# Tuning a helical minibinder against a bacterial HEPN domain

The binder covered a patch of a bacterial HEPN domain-containing protein made up of an exposed helix face, a neighbouring stretch of mostly looped chain, and a histidine off to one side. The binder, a 64-residue miniprotein, laid two helices across this surface.

Target sequence: MMPHEEWLIKAEHDLQAAVMLKSNSNLLDTSVYHTQQCAEKALKAFLVYHKREIEKTHHLKPLLDACSAIDHEFFILKKDVIFLSPFAAEFRYPGECLIPDESDVMSAITSAEKILYFIKRKFL

Starting binder sequence: SKLLKKLEASLEVLKKRAAKLKEQADDDGDDDDASEPNRRLYKELMWKIEDYEEAIEFYKERAQ

Here is the predicted structure of the unmutated complex.
């Protein structure tokens, strides 16, 4: 299995996890975390396919910038990346938690799907 | 969605932590290994703050 395919499989698993978790009101923050992880892994798959080094980062913007440097069409994903970026946050102290409502979760899933399928089309 | 207010509230807390981490990184003195963990944590937190600020601007635009 090619390394970029491994990243895509894990991205698909993150999307499936987000969809499953959205139905539990206690897990909405976990659901959107997986939407961000889906996007992160999909962007990394594209970079690996094009033999670029991947920084050990959870930040979507540098990954999107690197993808855009290869293929300018990635600009279309900018708003989705901005929307998903806060959901990677690891919270260490009270008051830092970002807990979405159900509509936020649905929007996050839609954005993650868009990013994943956009990138998968680049390999057809 | 109340996500904009949640982002703003969380951002304020993150900024206070960043200020504290910056003081700790500056107080670590003359660049020994003890200061590197605080500097790395500070940089990671500043990137998170940037992500939050950009998302807040995006949501304010959509709230129009």

The binder's first helix ran along the target's residues 92 to 104, while its second crossed the target's helix face from K79 to P86 and reached H59. All structures and effects described here come from computation and, however plausible, have not been checked by experiment. Each step mutated the parent sequence, meaning the best binder up to that point, and was compared with it.

## Around the target's P86 and H59

Step 1 introduced K6R/A9L/Y52G. The binder's K6 had hydrogen-bonded to the backbone of the target's I99, A9 had grazed G95, and Y52 had rested against P86 and A89. The combination was predicted to destabilize the complex severely. No reliable binding pose emerged. Glycine removes the aromatic ring and also weakens helices, making Y52G a plausible culprit, though it was not tested alone.

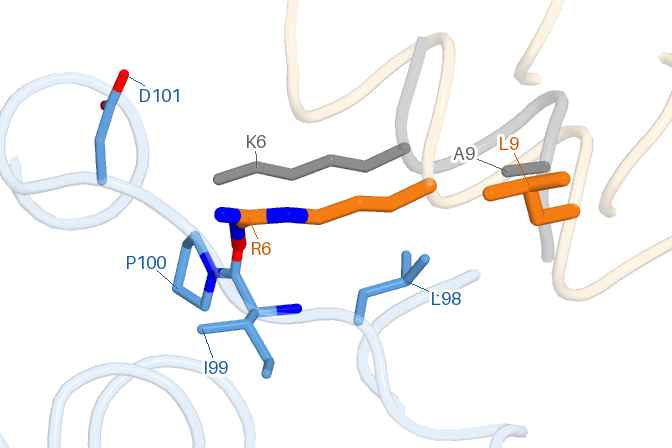
K6R and A9L near the target's L98, I99, P100 and D101, with old side chains in gray, new ones in orange and target residues in blue. Throughout, dashed lines are the polar contacts of just the one model drawn; the text follows the consensus of the predictions, so the two can differ.

In step 2, W47M replaced a tryptophan that lay against the target's H59. Predicted binding hardly changed, and the parent sequence stayed. Methionine made the same contact, suggesting that a flexible nonpolar chain could cover the histidine as well as a large ring.

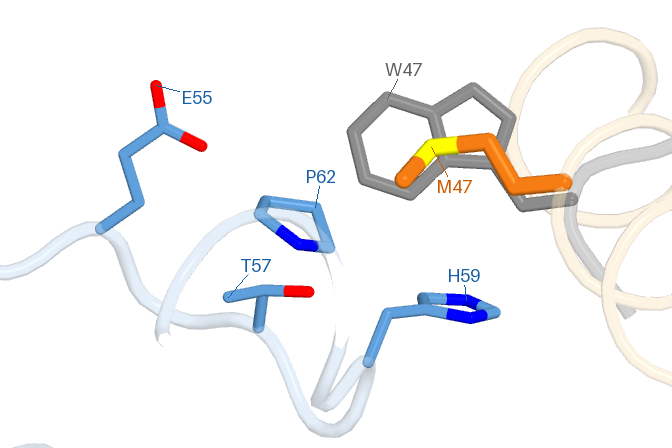
W47M beside the target's T57, H59 and P62.

Step 3 combined E44L/K48S/E54V on the second helix. E44 had no lasting partner, K48 donated a hydrogen bond to the backbone of the target's E90, and E54 leaned on I82. These mutations were predicted to diminish binding. L44 only brushed E90, S48 only brushed H59, and V54 had no steady contact. The pose shifted, rearranging the first helix's contacts too. Serine is probably too short to replace lysine's backbone bond, but the blame could be shared.

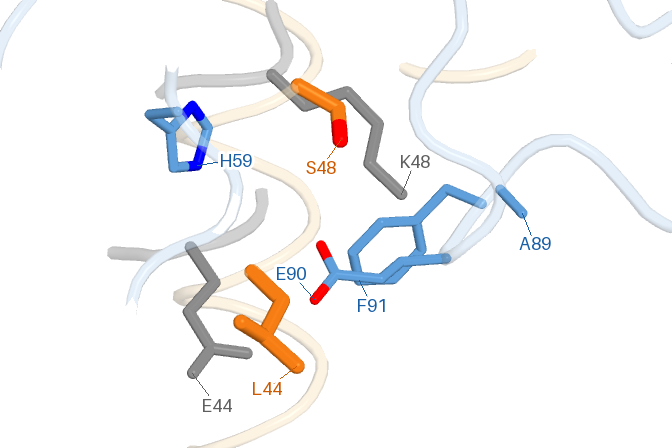
K48S and E44L with the target's H59, A89, E90 and F91.

Step 4 changed that unpartnered glutamate alone, with E44M. The model predicted a less stable complex. Methionine did pack on the target's F91, and the binder gained contacts with Y93 and a salt bridge from K48 to E96. However, its S10 lost hold of the target's E96, backbone hydrogen bond included, and its L3 left L98. The new contacts apparently did not repay those losses.

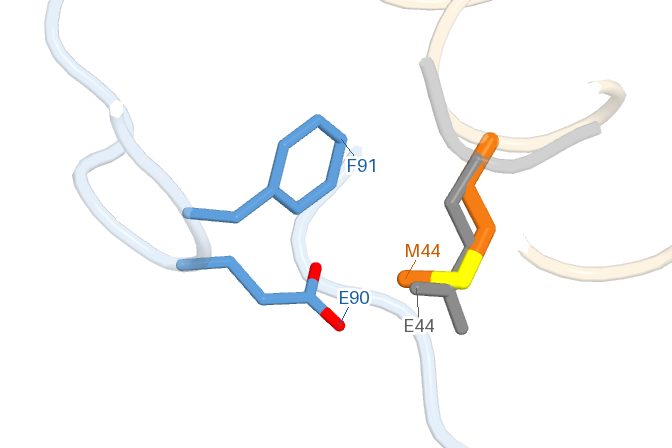
E44M next to the target's E90 and F91.

Step 5, D51N, altered an aspartate that hydrogen-bonded to the target's H59 and touched S85. It was predicted to destabilize the complex. Asparagine kept both interactions, and the binder's E54 even gained contact with the target's K61, so the contacts do not explain the result. Since the two side chains are nearly the same shape, the negative charge may have mattered near the histidine and lysine.

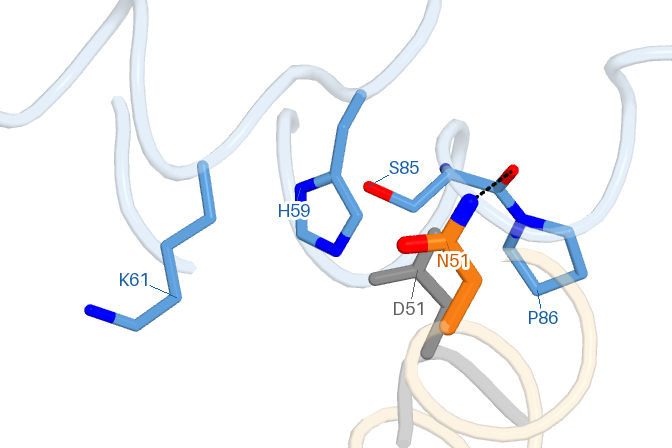
D51N among the target's H59, K61, S85 and P86.

W47L/A55T/Y59W followed in step 6, at binder residues that had contacted the target's H59, P86 and F83, respectively. Predicted binding fell sharply, and the model could not place the binder with confidence. Threonine's branched side chain may have crowded P86 where alanine had fitted, although the other two mutations could also have contributed.

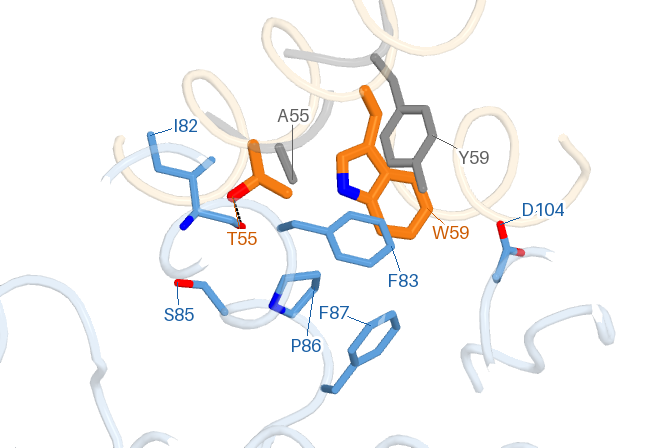
A55T and Y59W facing the target's I82, F83, P86 and F87.

Step 7 made L7R/L41I/Y52W. L7 had packed against the target's P86 and L98, Y52 against P86 and A89, and L41 had just reached R92. A large loss of complex stability was predicted, again with no dependable pose. Putting a charge and a bulkier ring into the same nonpolar patch probably disrupted it, but their effects cannot be separated.

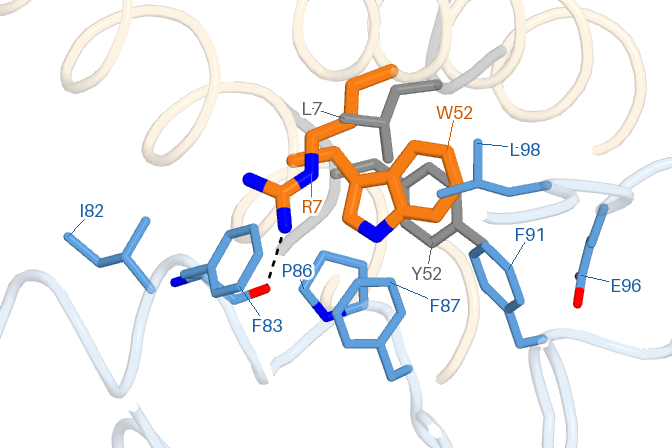
Y52W and L7R around the target's P86, F87, E96 and L98.

## The helix face at the target's K79, I82 and F83

In step 8, Y59Q replaced the binder tyrosine that lay on the target's F83. This was predicted to boost binding, and the variant became the parent sequence. Glutamine made only glancing contact with F83, while the binder's neighbouring F58 now packed against it. Removing one bulky ring may have let the end of the helix settle more comfortably.

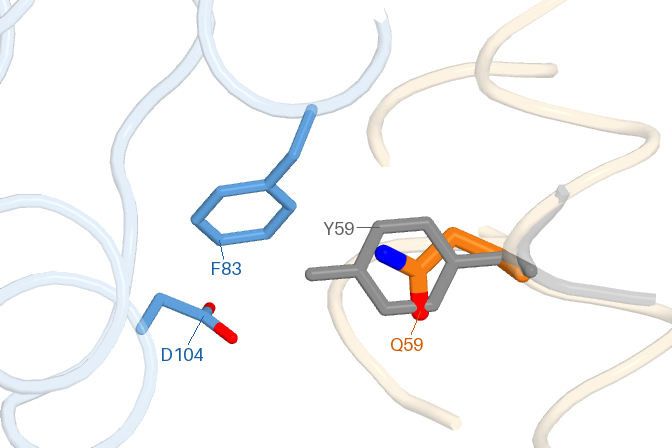
Y59Q near the target's F83 and D104.

Step 9 paired L14I/F58Q. L14 had touched the target's E96, and F58 had covered K79, I82 and F83. The pair was predicted to stabilize the complex and was carried forward. I14 kept the E96 contact, while Q58 stayed against I82 and F83 and added a hydrogen bond to the K79 backbone. The binder's R17 also stopped packing on the target's like-charged R92. Glutamine's ability to both pack and donate a hydrogen bond offers one explanation, though neither mutation was tested separately.

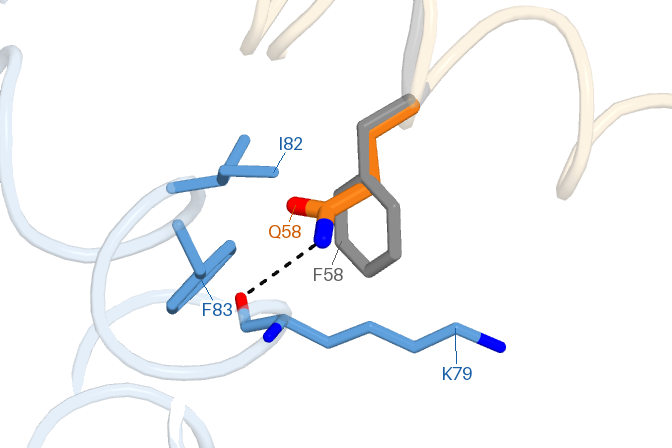
F58Q against the target's K79, I82 and F83.

## The target's E96 region and the interface rim

Step 10 tried V13K, where valine had sat against the target's G95 and E96. The predicted effect on binding was negligible, so the parent sequence was unchanged. Lysine touched only G95, and its charge was probably easy to accommodate at this edge of the interface.

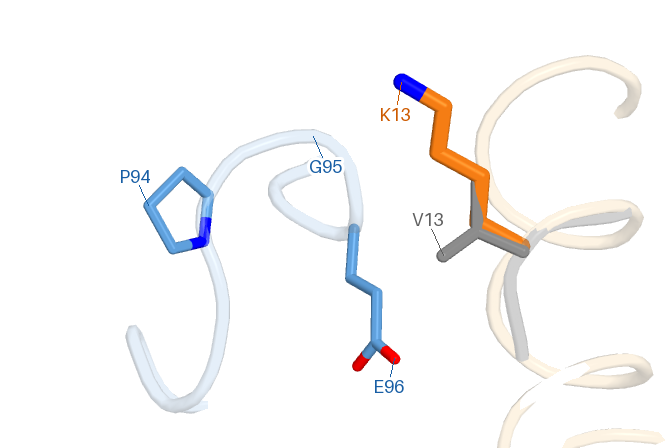
V13K beside the target's P94, G95 and E96.

E50S, in step 11, shortened a binder side chain with no persistent target contact. Modelled stability stayed about level, and the mutation was not kept. Serine found no partner either, as might be expected for a position away from the target.

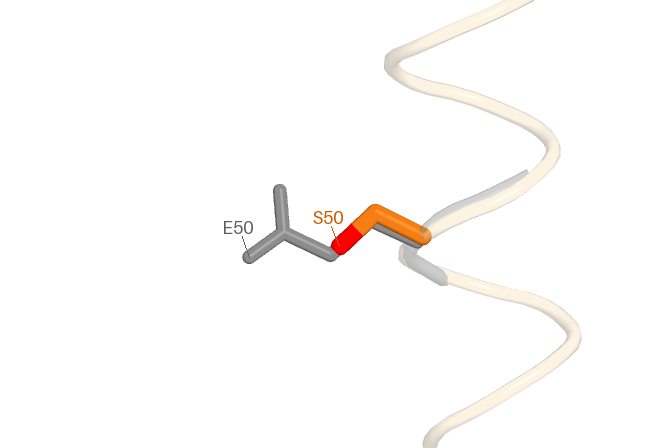
E50S, with no target residue close enough to be drawn.

Step 12 brought S10D/V13L/E44Y. S10 had touched the target's E96 and hydrogen-bonded to its backbone, V13 had contacted G95 and E96, and E44 had lacked a stable partner. Together they were predicted to diminish binding. D10 formed backbone hydrogen bonds with the target's C97 and L98 but placed its negative charge close to E96. L13 touched only G95, Y44 skimmed H59, and the binder's I14 lost E96. Charge repulsion may have outweighed the new bonds and two salt bridges gained elsewhere, although replacing E44 had already been unfavorable on its own.

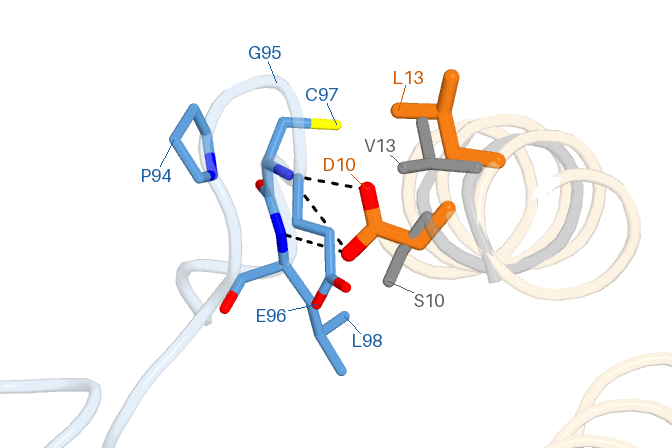
S10D and V13L along the target's G95, E96, C97 and L98.

Step 13 tested V13A/Q58E, changing the valine on the target's G95 and E96 and the glutamine that bonded to K79's backbone and packed on I82 and F83. The complex was predicted to be about as stable as before, and the parent sequence was retained. Alanine preserved valine's contacts. E58 packed on K79 and I82 but lost F83 and the hydrogen bond. That bond therefore seemed dispensable, perhaps because a negative charge near the lysine compensated.

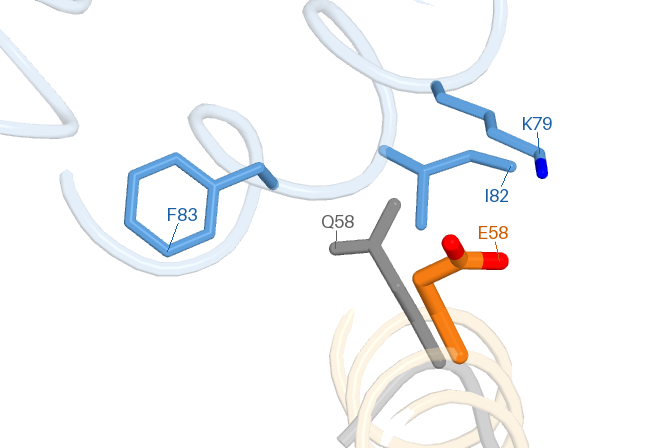
Q58E with the target's K79, I82 and F83.

In step 14, L41M exchanged a leucine that had no steady hold on the target in this parent sequence. It made no appreciable difference to predicted binding and was set aside. Methionine did not engage the target either, so this conservative swap probably left the interface as it was.

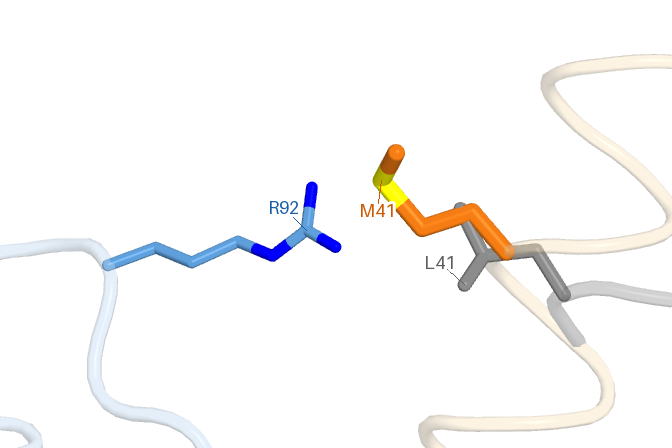
L41M near the target's R92.

Step 15, R17H, replaced an arginine that packed on the target's Y93 and formed a salt bridge with E96. The prediction was essentially unchanged, leaving the parent sequence in place. Histidine kept the Y93 contact and hydrogen-bonded to E96, while the binder's E44 gained a salt bridge with the target's R92. A polar partner for E96 seemed sufficient here, even without a full positive charge.

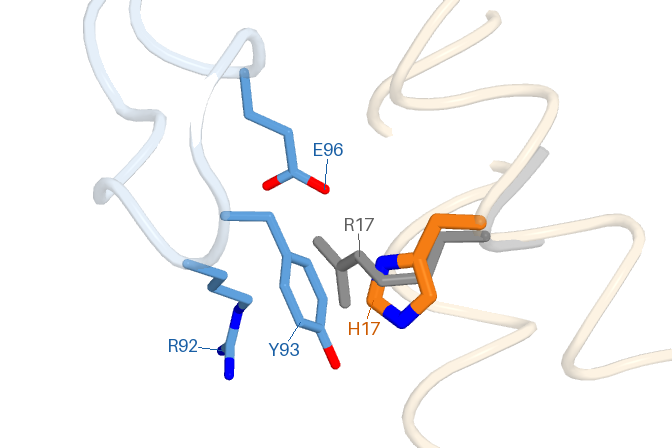
R17H among the target's R92, Y93 and E96.

## Across both binder helices

Step 16 combined V13I/Y52E/R62Y. V13 had contacted the target's G95 and E96, Y52 had packed on P86 and A89, and R62 had lightly touched F83. The set was predicted to destabilize the complex greatly. I13 kept valine's contacts and Y62 grazed K79, but E52 hardly reached P86. New contacts from the binder's K6 to D104 and R17 to E96 did not make up the difference. Trading an aromatic ring for a charge in a nonpolar patch was the likeliest cause, and it fits the poor showing of the other combinations that replaced Y52.

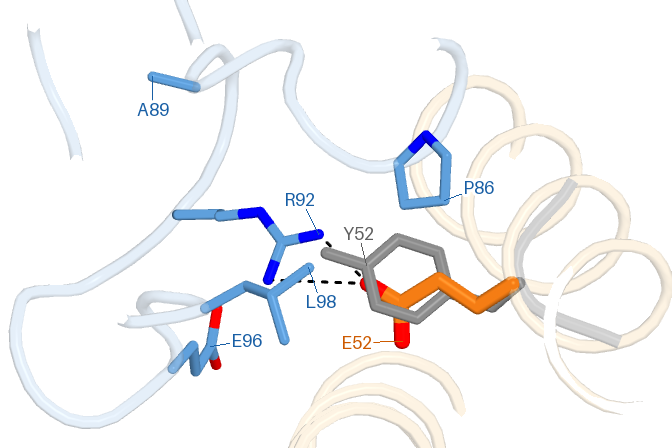
Y52E amid the target's P86, A89, E96 and L98.

Step 17 made S1M at the binder's N-terminus, which had no regular contact with the target. Predicted binding was neither boosted nor diminished, and the mutation was dropped. Methionine also stayed free, probably too far out to matter, and a new contact between the binder's W47 and the target's P62 brought no evident benefit.

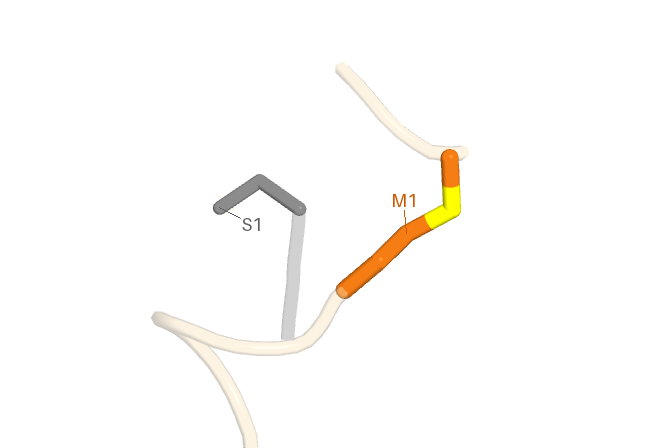
S1M, with the old binder laid onto the new pose and no target residue close enough to be drawn.

Step 18 introduced L3M/A9E/A55I. In the parent sequence, L3 packed on the target's F83 and D104, A9 skimmed G95, and A55 sat against P86. These mutations were predicted to diminish binding substantially. M3 retained only D104, E9 had no stable contact, and I55 pressed on I82 and F83 as well as P86. Like threonine earlier, isoleucine may have been too large for the site, wedging the helices apart despite touching more, but neither was tested alone.

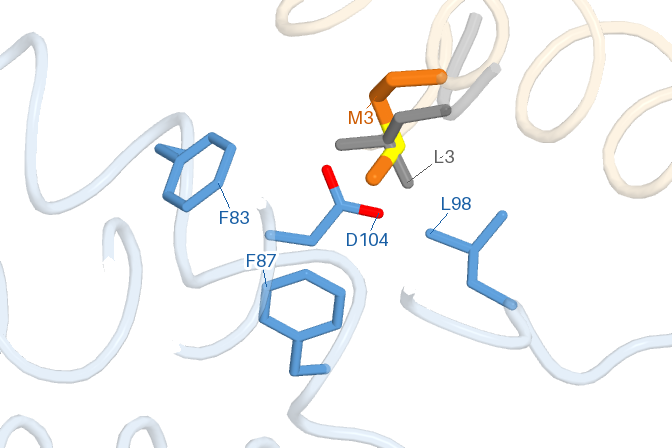
L3M near the target's F83, F87, L98 and D104.

Step 19 joined V13K/W47M/D51E. V13 had rested on the target's G95 and E96, W47 on H59, and D51 had hydrogen-bonded to H59 while touching S85. The trio was predicted to stabilize the complex and became the parent sequence. K13 hydrogen-bonded to the G95 backbone, M47 kept the H59 contact, and E51 preserved aspartate's interactions while also packing on H59. Elsewhere, the binder's E44 bonded to H59, its R17 bonded to the target's F91 backbone, and its L41 packed on F91. V13K and W47M had each been neutral alone, which points toward glutamate's longer reach, though the three may have acted together.

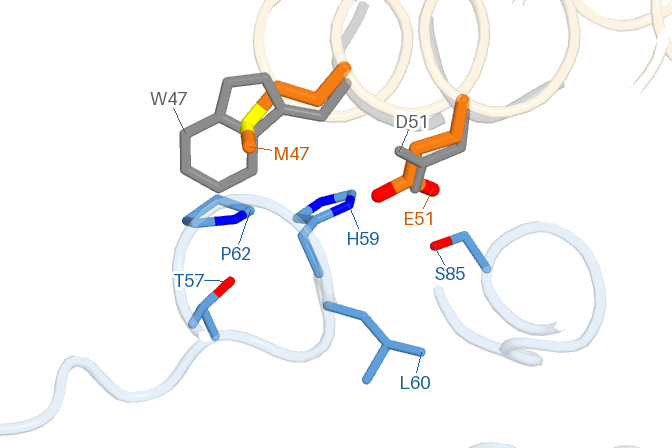
D51E and W47M around the target's T57, H59, P62 and S85.

## What this surface asks of a binder

The best design came from step 19 and carried V13K/L14I/W47M/D51E/F58Q/Y59Q. It was predicted to bind far better than the starting sequence, with a confidently modelled interface.

Final binder sequence: SKLLKKLEASLEKIKKRAAKLKEQADDDGDDDDASEPNRRLYKELMMKIEEYEEAIEQQKERAQ

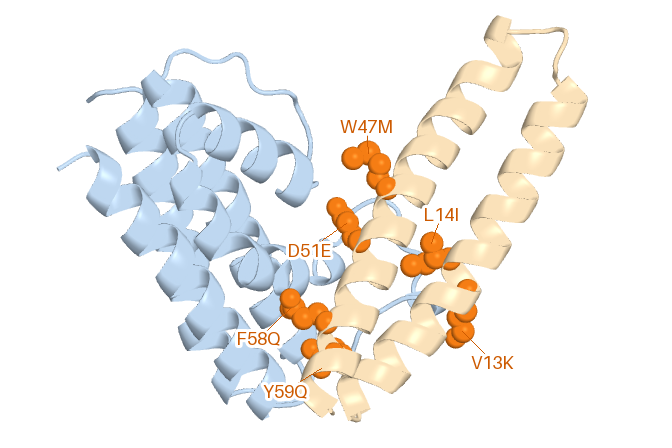
The whole final complex, with the target in pale blue, the binder in pale orange and side chains that differ from the start as orange spheres.

The predictions favor a close-fitting nonpolar centre over the target's P86 and L98, supplied by the binder's L7, Y52 and small A55, with L3 alongside on F83. In the final model, Y52 also hydrogen-bonded to the P86 backbone. Every variant that changed these positions fared much worse, although always in company with other mutations.

Around that centre, the predictions favor polar side chains that reach the target's backbone: the binder's K6 to I99, S10 to E96, K13 to G95, R17 to F91 and K48 to E90. Of these, positions 13 and 17 tolerated alternatives. The target's H59 was best served by acidic residues at binder positions 44 and 51, with methionine or tryptophan at 47. Near the target's K79 and F83, glutamines at 58 and 59 were preferred to the original aromatic pair.

The modelled results argue against charges in the nonpolar centre, branched side chains at 55, removing the acid at 44 or 51, and probably an acid at 10 beside the target's E96.